# An antibody against an XRE family regulator, mutation by mutation

The surface covered by this antibody Fv was mostly helical, with a stretch of charged side chains beside a small hydrophobic patch. It belonged to a DNA-binding XRE family transcriptional regulator from Eubacteriales. All structures and binding outcomes here were computed, and none came from an assay.

Target sequence: MDKININYVEIGNRIRTAREAQGLTQEEASEKCDITTAFYGNIERGDRKMSVETLFKISIGLGVSADTLLFGKVSQKSEEALRLLLGIQGKVDEKQFEKYLLIIKNIATIIERL

Starting antibody: VH: QITLKESGPTLVKPTQTLTLTCTFSGFSLSRRGLSFSWIRQPPGKALEWLASIDSNDKKNNNPSLKSRLTVTKDTSKNQVVLTMTNMDPVDTATYYCARILPVAYGGLVFHVWGQGTLVTVSS VL: DIQMTQSPSSLSTSVGDRVTITCRASQGVSNYLAWYQQKPGKAPKLLIYAAFLLKSGVASRFSGSGSGTDFTFTISSLQPEDVATYFCQQSYGGTATFGQGTKLEIK

Structure prediction before any mutation:
């Protein structure tokens, strides 16, 4: 439980991508998310941790699933491949498992850029 | 910080057509993303949703009142207009305009309301 | 057509008490449910949307829960300014239907 580090910069980048895909300013997006524009800007930059409530507000406001914001866009086939790789959990210690999760997240990020 | 104000007649005779205007203003006014509804409340009774118009001028009327209602929007005048035909004493109510919360998921949620205007229908 | 049934129709309780109001939809509305406060002579005020999300600027003593057909609204500690009528409203399917309301009074 205490071995998962949330990358708020990556989440913020996905939130910014969703906003820009809709042609919204930060002011317009913060209104849709029912949070202040200053707080929204900090979230996009990864400068503030967000509550689950705030994550849900952003999901509802921008029309992007919380799952996509947390983990990025993965196809069903890609998700199944990731689940298979994660299925080796229990054969490695927690420190090694955390490294595998980080590697998988970085690969997903590279794929989105292609 | 959008504000809304309803205007129009306060007394209407049976069978007449009611026209109400909602004037909106505020800092973040944009033609994009502004969606509005009309809601009424008979004295001492529950709220009843009447009609909505979204940012693309798509209209949706309460099915129970369907042919009686017309809603239009003129963003150049900052106005939303409700027309309701064939008024009857049972239509006596406070009429509100409201801005729909601009969420992608969530349906018709009304986060900014006008003060309301009482319309009485009697001979 | 989705009907909303609120319970109780009225409630009288003391300052500091926990208040619970329930709302039932005639069919599933997922989490598309809002709660409003209305004081006499005033327009409704949105408190909660999406069943549990607190509208910005609303006091944290207000909360909501539930999904599907059964929803609960709670005031954790009643304050004198909370005397009002409270309404639930489904926002599912491109329509809106309001409950009859619960009138909240202080003993």
């Amino acid at each position: 439980m205490d071995k998962i580090n949330i990358n708020y910069v990556e989440i913020g980048n996905r939130i910014r991508t969703a906003r820009e895909a809709q042609g919204l300013t930060q002011e317009e997006a913060s209104e849709k998310c029912d949070i202040t524009t200053a707080f929204y800007g900090n979230i996009e930059r990864g400068d503030r941790k967000m509550s689950v409530e705030t994550l849900f507000k952003i999901s509802i406001g921008l029309g992007v699933s919380a799952d996509t914001l947390l983990f990025g866009k993965v196809s069903q086939k890609s998700e199944e491949a990731l689940r298979l790789l994660l299925g080796i959990q229990g054969k490695v210690d927690e420190k090694q498992f955390e490294k595998y999760l980080l590697i998988i997240k970085n690969i997903a990020t590279i794929i989105e850029r292609l | 910080q959008i504000t809304l104000k309803e205007s129009g007649p306060t007394l209407v005779k049976p069978t007449q057509t009611l026209t109400l205007t909602c004037t909106f203003s505020g800092f973040s006014l944009s033609r994009r993303g502004l969606s509005f509804s009309w809601i009424r409340q008979p004295p001492g009774k529950a709220l009843e949703w009447l009609a909505s118009i979204d940012s693309n001028d798509k209209k949706n009327n309460n099915p129970s009142l369907k042919s009686r209602l017309t809603v239009t929007k003129d963003t150049s005048k900052n106005q939303v207009v409700l027309t309701m035909t064939n008024m009857d004493p049972v239509d006596t109510a406070t009429y509100y305009c409201a801005r729909i919360l601009p969420v992608a998921y969530g349906g018709l949620v009304f986060h900014v309301w006008g003060q309301g205007t009482l319309v009485t229908v009697s001979s | 057509d989705i009907q909303m049934t609120q319970s109780p129709s009225s409630l009288s309780t003391s300052v500091g008490d926990r208040v619970t109001i329930t709302c039932r939809a005639s069919q599933g509305v997922s989490n598309y449910l809002a709660w409003y406060q209305q004081k006499p002579g005033k327009a409704p005020k949105l408190l909660i949307y999406a069943a549990f999300l607190l509208k910005s600027g609303v006091a944290s003593r207000f909360s909501g829960s539930g999904s599907g057909t059964d929803f609960t609204f709670t005031i954790s500690s009643l304050q004198p300014e909370d005397v009002a009528t409270y309404f639930c409203q489904q926002s599912y399917g491109g329509t809106a239907t309001f409950g009859q309301g619960t009138k909240l009074e202080i003993k």

Residues are numbered sequentially along each chain, and those marked heavy or light belong to the antibody.

At the start, heavy Arg32, heavy Arg99 and light Lys55 formed salt bridges with target Glu28, Glu31 and Asp34, respectively. CDR-H3 lay against target Lys32 and Ile60, while CDR-L2 covered target Glu53, Phe56 and Lys57. Each mutant was built on and compared with the best design so far, called the reference.

## 1. Heavy V103L

With heavy V103L, predicted affinity went up. In CDR-H3, valine had packed against target Ile60 and Gly61, whereas leucine met only Ile60. New contacts arose elsewhere, between heavy Tyr105 and target Arg83, light Tyr32 and the target Leu86 backbone, and light Tyr92 and target Gln89. The longer hydrophobic side chain may have seated the loops better. This mutant became the reference.

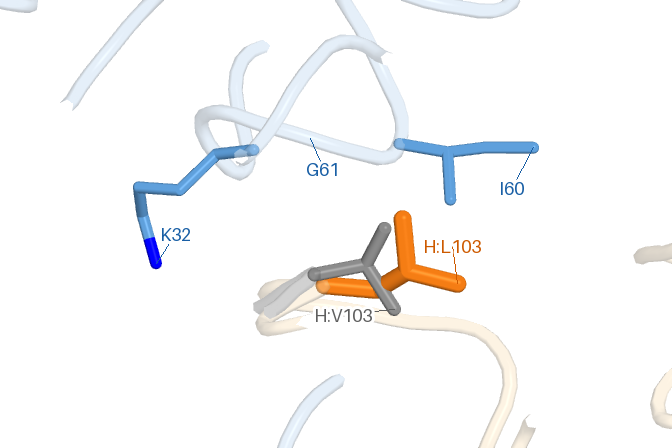
Heavy V103L near target Lys32, Ile60 and Gly61, with the old side chain gray (overlaid on the new pose), the new one orange and the target blue. Throughout, dashed lines are the polar contacts of just the one model drawn; only those that persist from model to model count as bonds in the text.

## 2. Heavy F27Y

Given heavy F27Y, the mutant was expected to bind about as well as the reference. Neither ring held a lasting target contact from this CDR-H1 position, so the added hydroxyl apparently found no partner. Two CDR-L3 contacts disappeared without evident cost, and phenylalanine stayed.

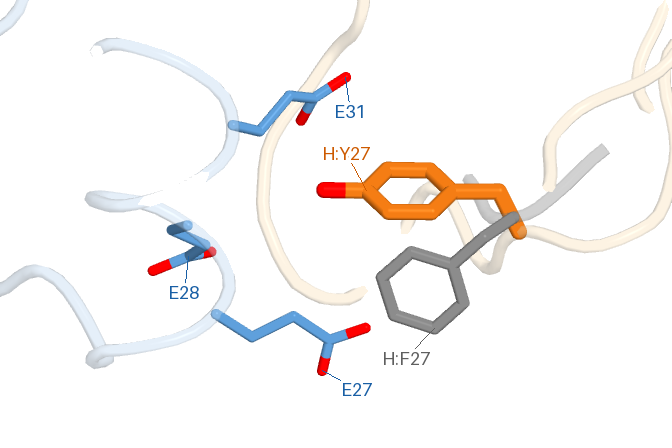
Heavy F27Y with target Glu27, Glu28 and Glu31.

## 3. Light Y32L

Light Y32L made little difference to predicted complex formation. The CDR-L1 tyrosine had hydrogen-bonded to the target Leu86 backbone and rested against target Gln89 and Gly90. Leucine only grazed Gln89, which suggested that those contacts were dispensable. The reference stood.

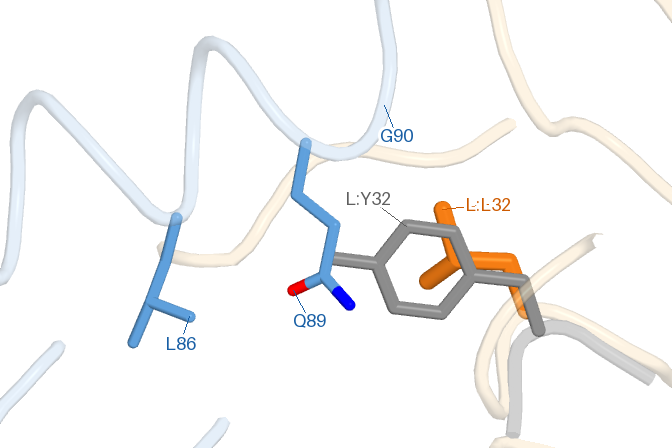
Light Y32L with target Leu86, Gln89 and Gly90.

## 4. Light G93F

Modelled engagement of the target by light G93F remained about the same. The CDR-L3 glycine had shared a backbone hydrogen bond with target Gly90. Phenylalanine lost this bond and found no stable contact for its ring. It was not retained.

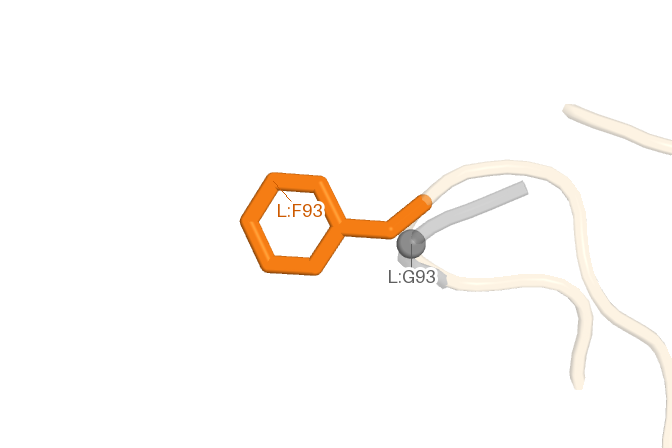
Light G93F, with the old binder overlaid on the new pose and no target residue near enough to draw.

## 5. Heavy L29R

Heavy L29R roughly retained the reference's predicted affinity. In CDR-H1, leucine had merely brushed target Glu31. Arginine lay along target Glu27 and Glu31 and hydrogen-bonded to target Ser30 and the Ile35 backbone. However, the pose shifted, and heavy Tyr105 lost its bond to target Gly63 and its packing against Arg83 and Leu86. Gains and losses may have cancelled, and the mutation was set aside.

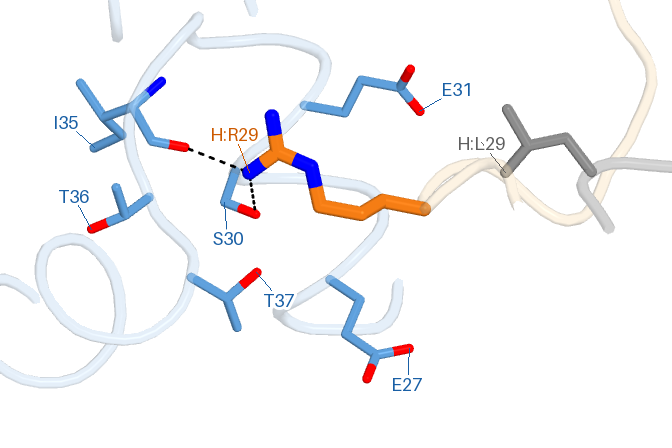
Heavy L29R near target Glu27, Ser30, Glu31 and Ile35, with the old binder overlaid on the new pose.

## 6. Heavy P102E

Predicted binding by heavy P102E resembled that of the reference. Glutamate preserved this CDR-H3 position's backbone hydrogen bond to target Lys32 but gave up proline's packing against Glu31 and Lys32. The antibody shifted, and heavy Tyr105 lost its bonds to target Ile60 and Gly63. The contacts did not explain why these losses were tolerated. Proline stayed.

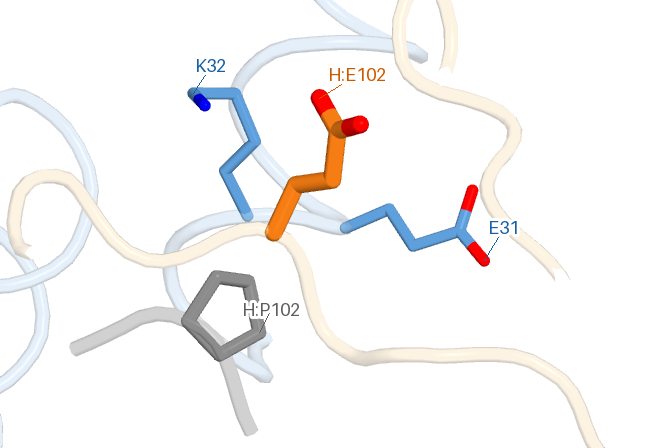
Heavy P102E with target Glu31 and Lys32.

## 7. Heavy Y105P/light G28F

With heavy Y105P/light G28F, predicted affinity fell sharply. Heavy Tyr105 had shared a backbone hydrogen bond with target Ile60 and packed against Ile60, Gly63, Arg83 and Leu86, while light Gly28 had scarcely reached target Glu94. The mutant could not be placed reliably. Proline lacks an amide hydrogen and restricts the backbone, so it may have disrupted CDR-H3, but neither mutation was tested alone. Both were dropped.

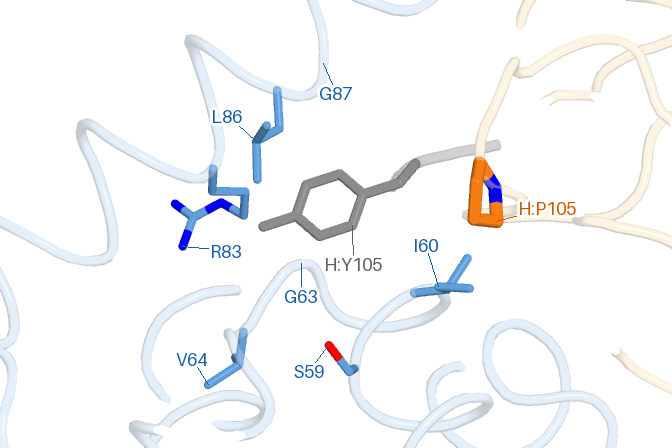
Heavy Y105P, overlaid on the earlier pose, near target Ile60, Gly63, Arg83 and Leu86.

## 8. Heavy P102L

Given heavy P102L, binding was expected to fall short of the reference. Like glutamate, leucine kept the backbone bond to target Lys32 and lost proline's packing, so that loss alone could not explain the decline. This time the shifted pose also separated heavy Arg32 from target Gly23 and Glu28 and broke the bond between heavy Ala104 and target Gly61. These indirect losses were the likelier cause. The mutation was discarded.

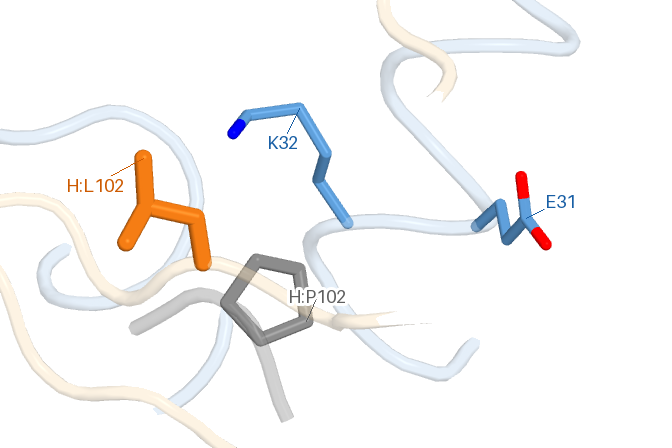
Heavy P102L with target Glu31 and Lys32.

## 9. Heavy F27N

Heavy F27N had little consequence for predicted complex formation. Small, polar asparagine made no persistent target contact, just like the aromatic residues before it. Heavy Tyr105 left target Arg83 without apparent penalty, and the reference was unchanged.

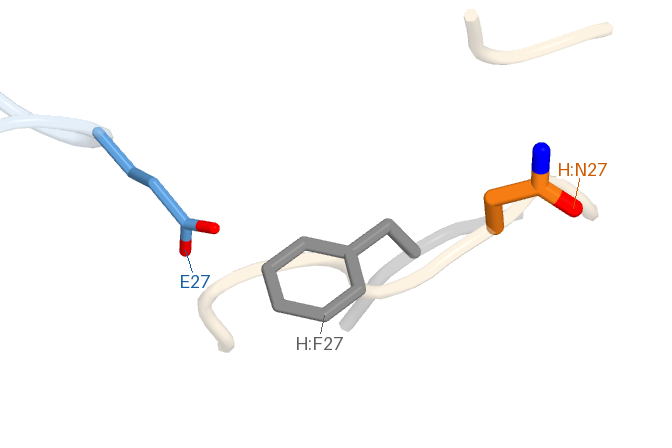
Heavy F27N with target Glu27.

## 10. Light Y32A

Computed engagement by light Y32A persisted at about the reference level. Alanine lost tyrosine's contacts with target Leu86, Gln89 and Gly90, and light Gly93 and Gly94 lost their backbone bonds to target Gly90. As with leucine, this edge of the interface seemed to contribute little. Alanine was not adopted.

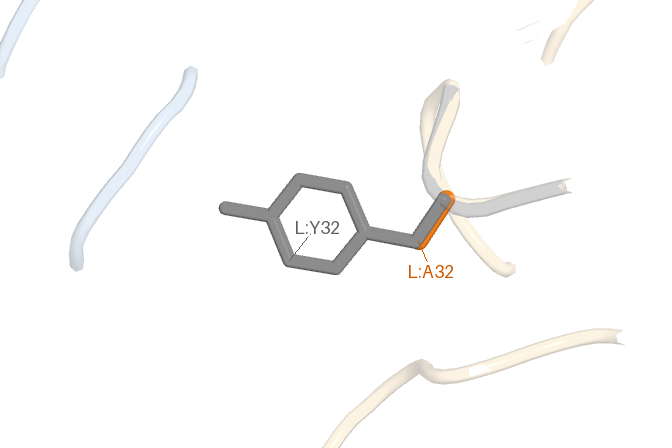
Light Y32A, with the old binder overlaid on the new pose and no target residue within drawing range.

## 11. Light G93S

Light G93S diminished predicted affinity. Serine lost the backbone bond to target Gly90, but so had phenylalanine, without harm. Here the pose also moved, taking heavy Pro102 off target Glu31 and heavy Tyr105 off target Arg83 and Leu86. That movement may have mattered, although similar losses were tolerated in other mutants. Glycine stayed.

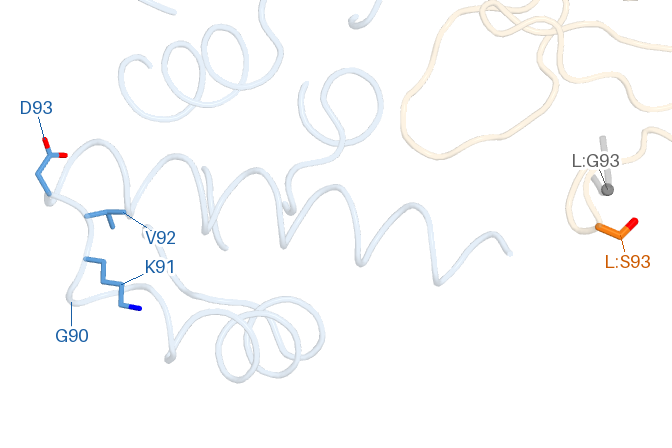
Light G93S with target Gly90, Lys91, Val92 and Asp93.

## 12. Light Y92L

Predicted binding by light Y92L was close to that of the reference. The CDR-L3 tyrosine had lain against target Gln89, Asp93 and Glu94, and leucine held none of them. The pose shifted and contacts with target Arg83 and Leu86 also lapsed, again suggesting a secondary role for this region. The reference stood.

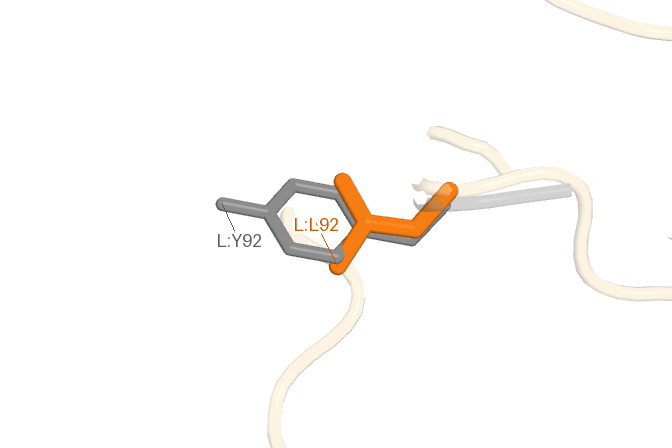
Light Y92L, with the old binder overlaid on the new pose and no target residue close enough to show.

## 13. Heavy L101R

With heavy L101R, predicted affinity dropped steeply. Leucine had only skimmed target Glu31, and the mutant yielded no trustworthy pose, so contacts could not explain the result. Despite the acidic target residues nearby, a long cationic side chain may have disturbed CDR-H3 or been repelled by target Lys32. Leucine was kept.

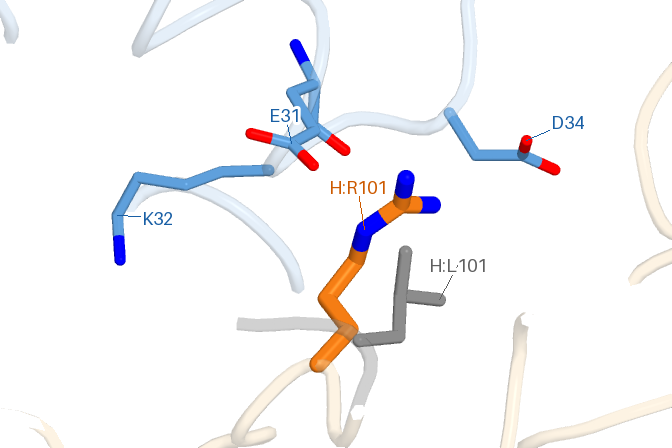
Heavy L101R, overlaid on the earlier pose, near target Glu31, Lys32 and Asp34.

## 14. Heavy P102A/light S56T

Given heavy P102A/light S56T, the mutant was expected to bind less well than the reference. Heavy Ala102 barely reached target Lys32, losing proline's packing and backbone bond. Light Thr56 kept serine's contacts with target Asp34 and added a hydrogen bond to its backbone. The pose shifted, breaking the salt bridge to target Glu28 and backbone bonds to target Ile60 and Gly61. The resemblance to heavy P102L pointed toward alanine, but the two effects were not separated. Neither mutation was kept.

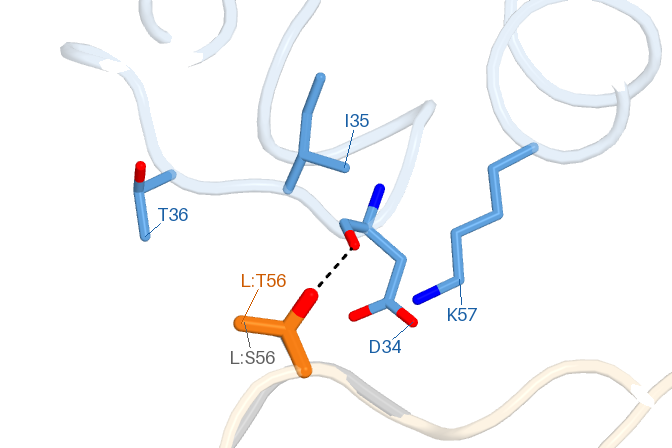
Light S56T near target Asp34, Ile35, Thr36 and Lys57, with the old binder overlaid on the new pose.

## 15. Heavy G33F/Y105I

Heavy G33F/Y105I brought a gain in predicted complex formation. In CDR-H1, heavy Phe33 reached target Leu24, giving that hydrophobic side chain a partner where glycine had offered none. Heavy Ile105 kept the backbone bond to target Ile60 and the packing against Ile60 and Gly63, while giving up tyrosine's other contacts. Light Tyr49 also closed onto target Ile60, as light-chain contacts with target Leu86, Gln89 and Gly90 fell away. Better hydrophobic packing plausibly helped, though neither mutation could be credited alone. This mutant became the reference.

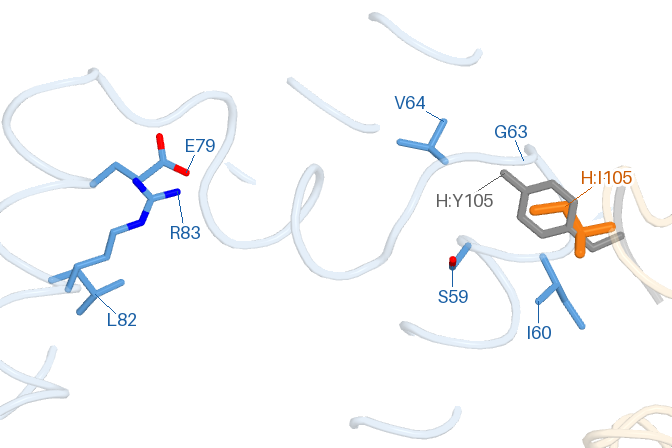
Heavy Y105I with target Ser59, Ile60, Gly63, Val64 and Arg83.

## 16. Light L53Q

Modelled engagement of the target waned with light L53Q. The CDR-L2 leucine had nestled against target Glu53, Phe56, Lys57 and Ile60. Glutamine made only glancing contact with the first three, and light Leu54 lost its backbone bond to target Glu53. A polar amide probably suited this surface of aromatic and aliphatic carbon poorly. Leucine stayed.

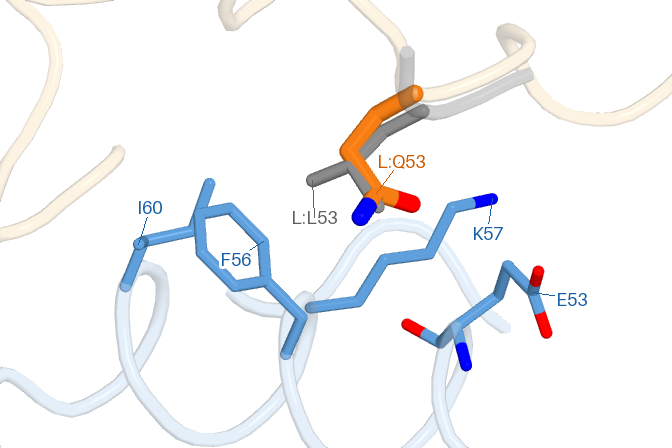
Light L53Q with target Glu53, Phe56, Lys57 and Ile60.

## 17. Light Y32W

Light Y32W improved predicted affinity over the reference. By this stage, tyrosine no longer held any stable target contact, whereas tryptophan packed against target Ile60. Its larger ring probably spanned a gap that smaller residues could not, although leucine and alanine had been tried on an earlier reference. The mutation was kept.

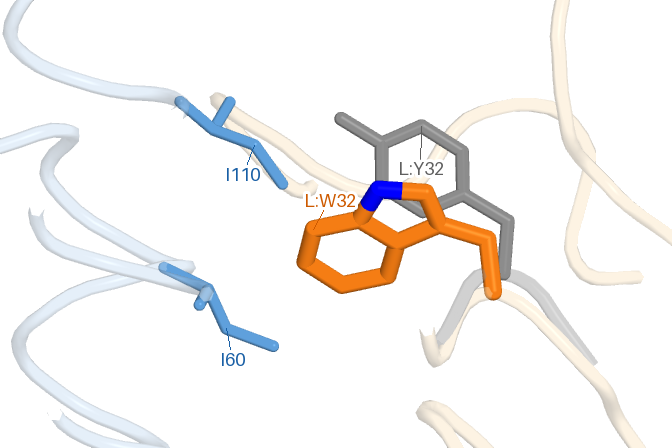
Light Y32W near target Ile60 and Ile110, with the old binder overlaid on the new pose.

## What the target wanted from a binder

The best design combined heavy G33F/V103L/Y105I with light Y32W. It was predicted to bind far better than the starting antibody, with moderate confidence in its modelled interface.

Final antibody: VH: QITLKESGPTLVKPTQTLTLTCTFSGFSLSRRFLSFSWIRQPPGKALEWLASIDSNDKKNNNPSLKSRLTVTKDTSKNQVVLTMTNMDPVDTATYYCARILPLAIGGLVFHVWGQGTLVTVSS VL: DIQMTQSPSSLSTSVGDRVTITCRASQGVSNWLAWYQQKPGKAPKLLIYAAFLLKSGVASRFSGSGSGTDFTFTISSLQPEDVATYFCQQSYGGTATFGQGTKLEIK

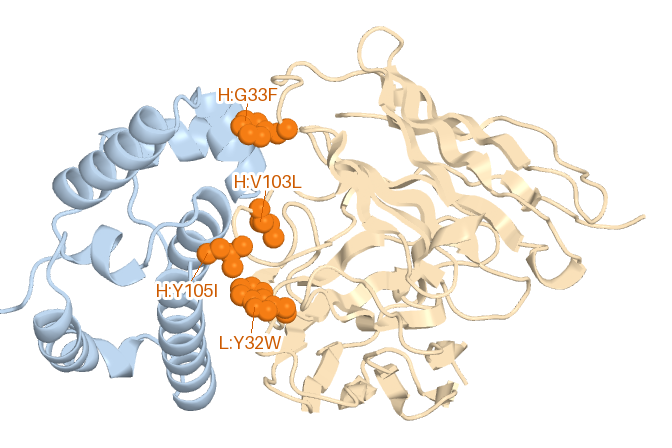
The final complex, with the target pale blue, the antibody pale orange and the mutated side chains as orange spheres.

The predictions favored surrounding target Ile60 with aliphatic and aromatic side chains: heavy Leu103 and Ile105, and light Trp32 and Tyr49. Heavy Phe33 covered target Leu24, light Phe52 and Leu53 covered target Phe56, and the backbones of heavy Ala104 and Ile105 bonded to that of target Ile60. Beside this core, heavy Arg32, heavy Arg99 and light Lys55 supplied positive partners for target Glu28, Glu31 and Asp34, although they were never mutated.

The predictions disfavored arginine at heavy 101, leucine in place of heavy Pro102, glutamine at light 53 and serine at light 93. Proline at heavy 105 and alanine at heavy 102 were suspect, but appeared only in double mutants. Contacts with the target from Arg83 to Glu94 were often expendable, so the favored course was to preserve the seating of CDR-H3 and build hydrophobic packing around it.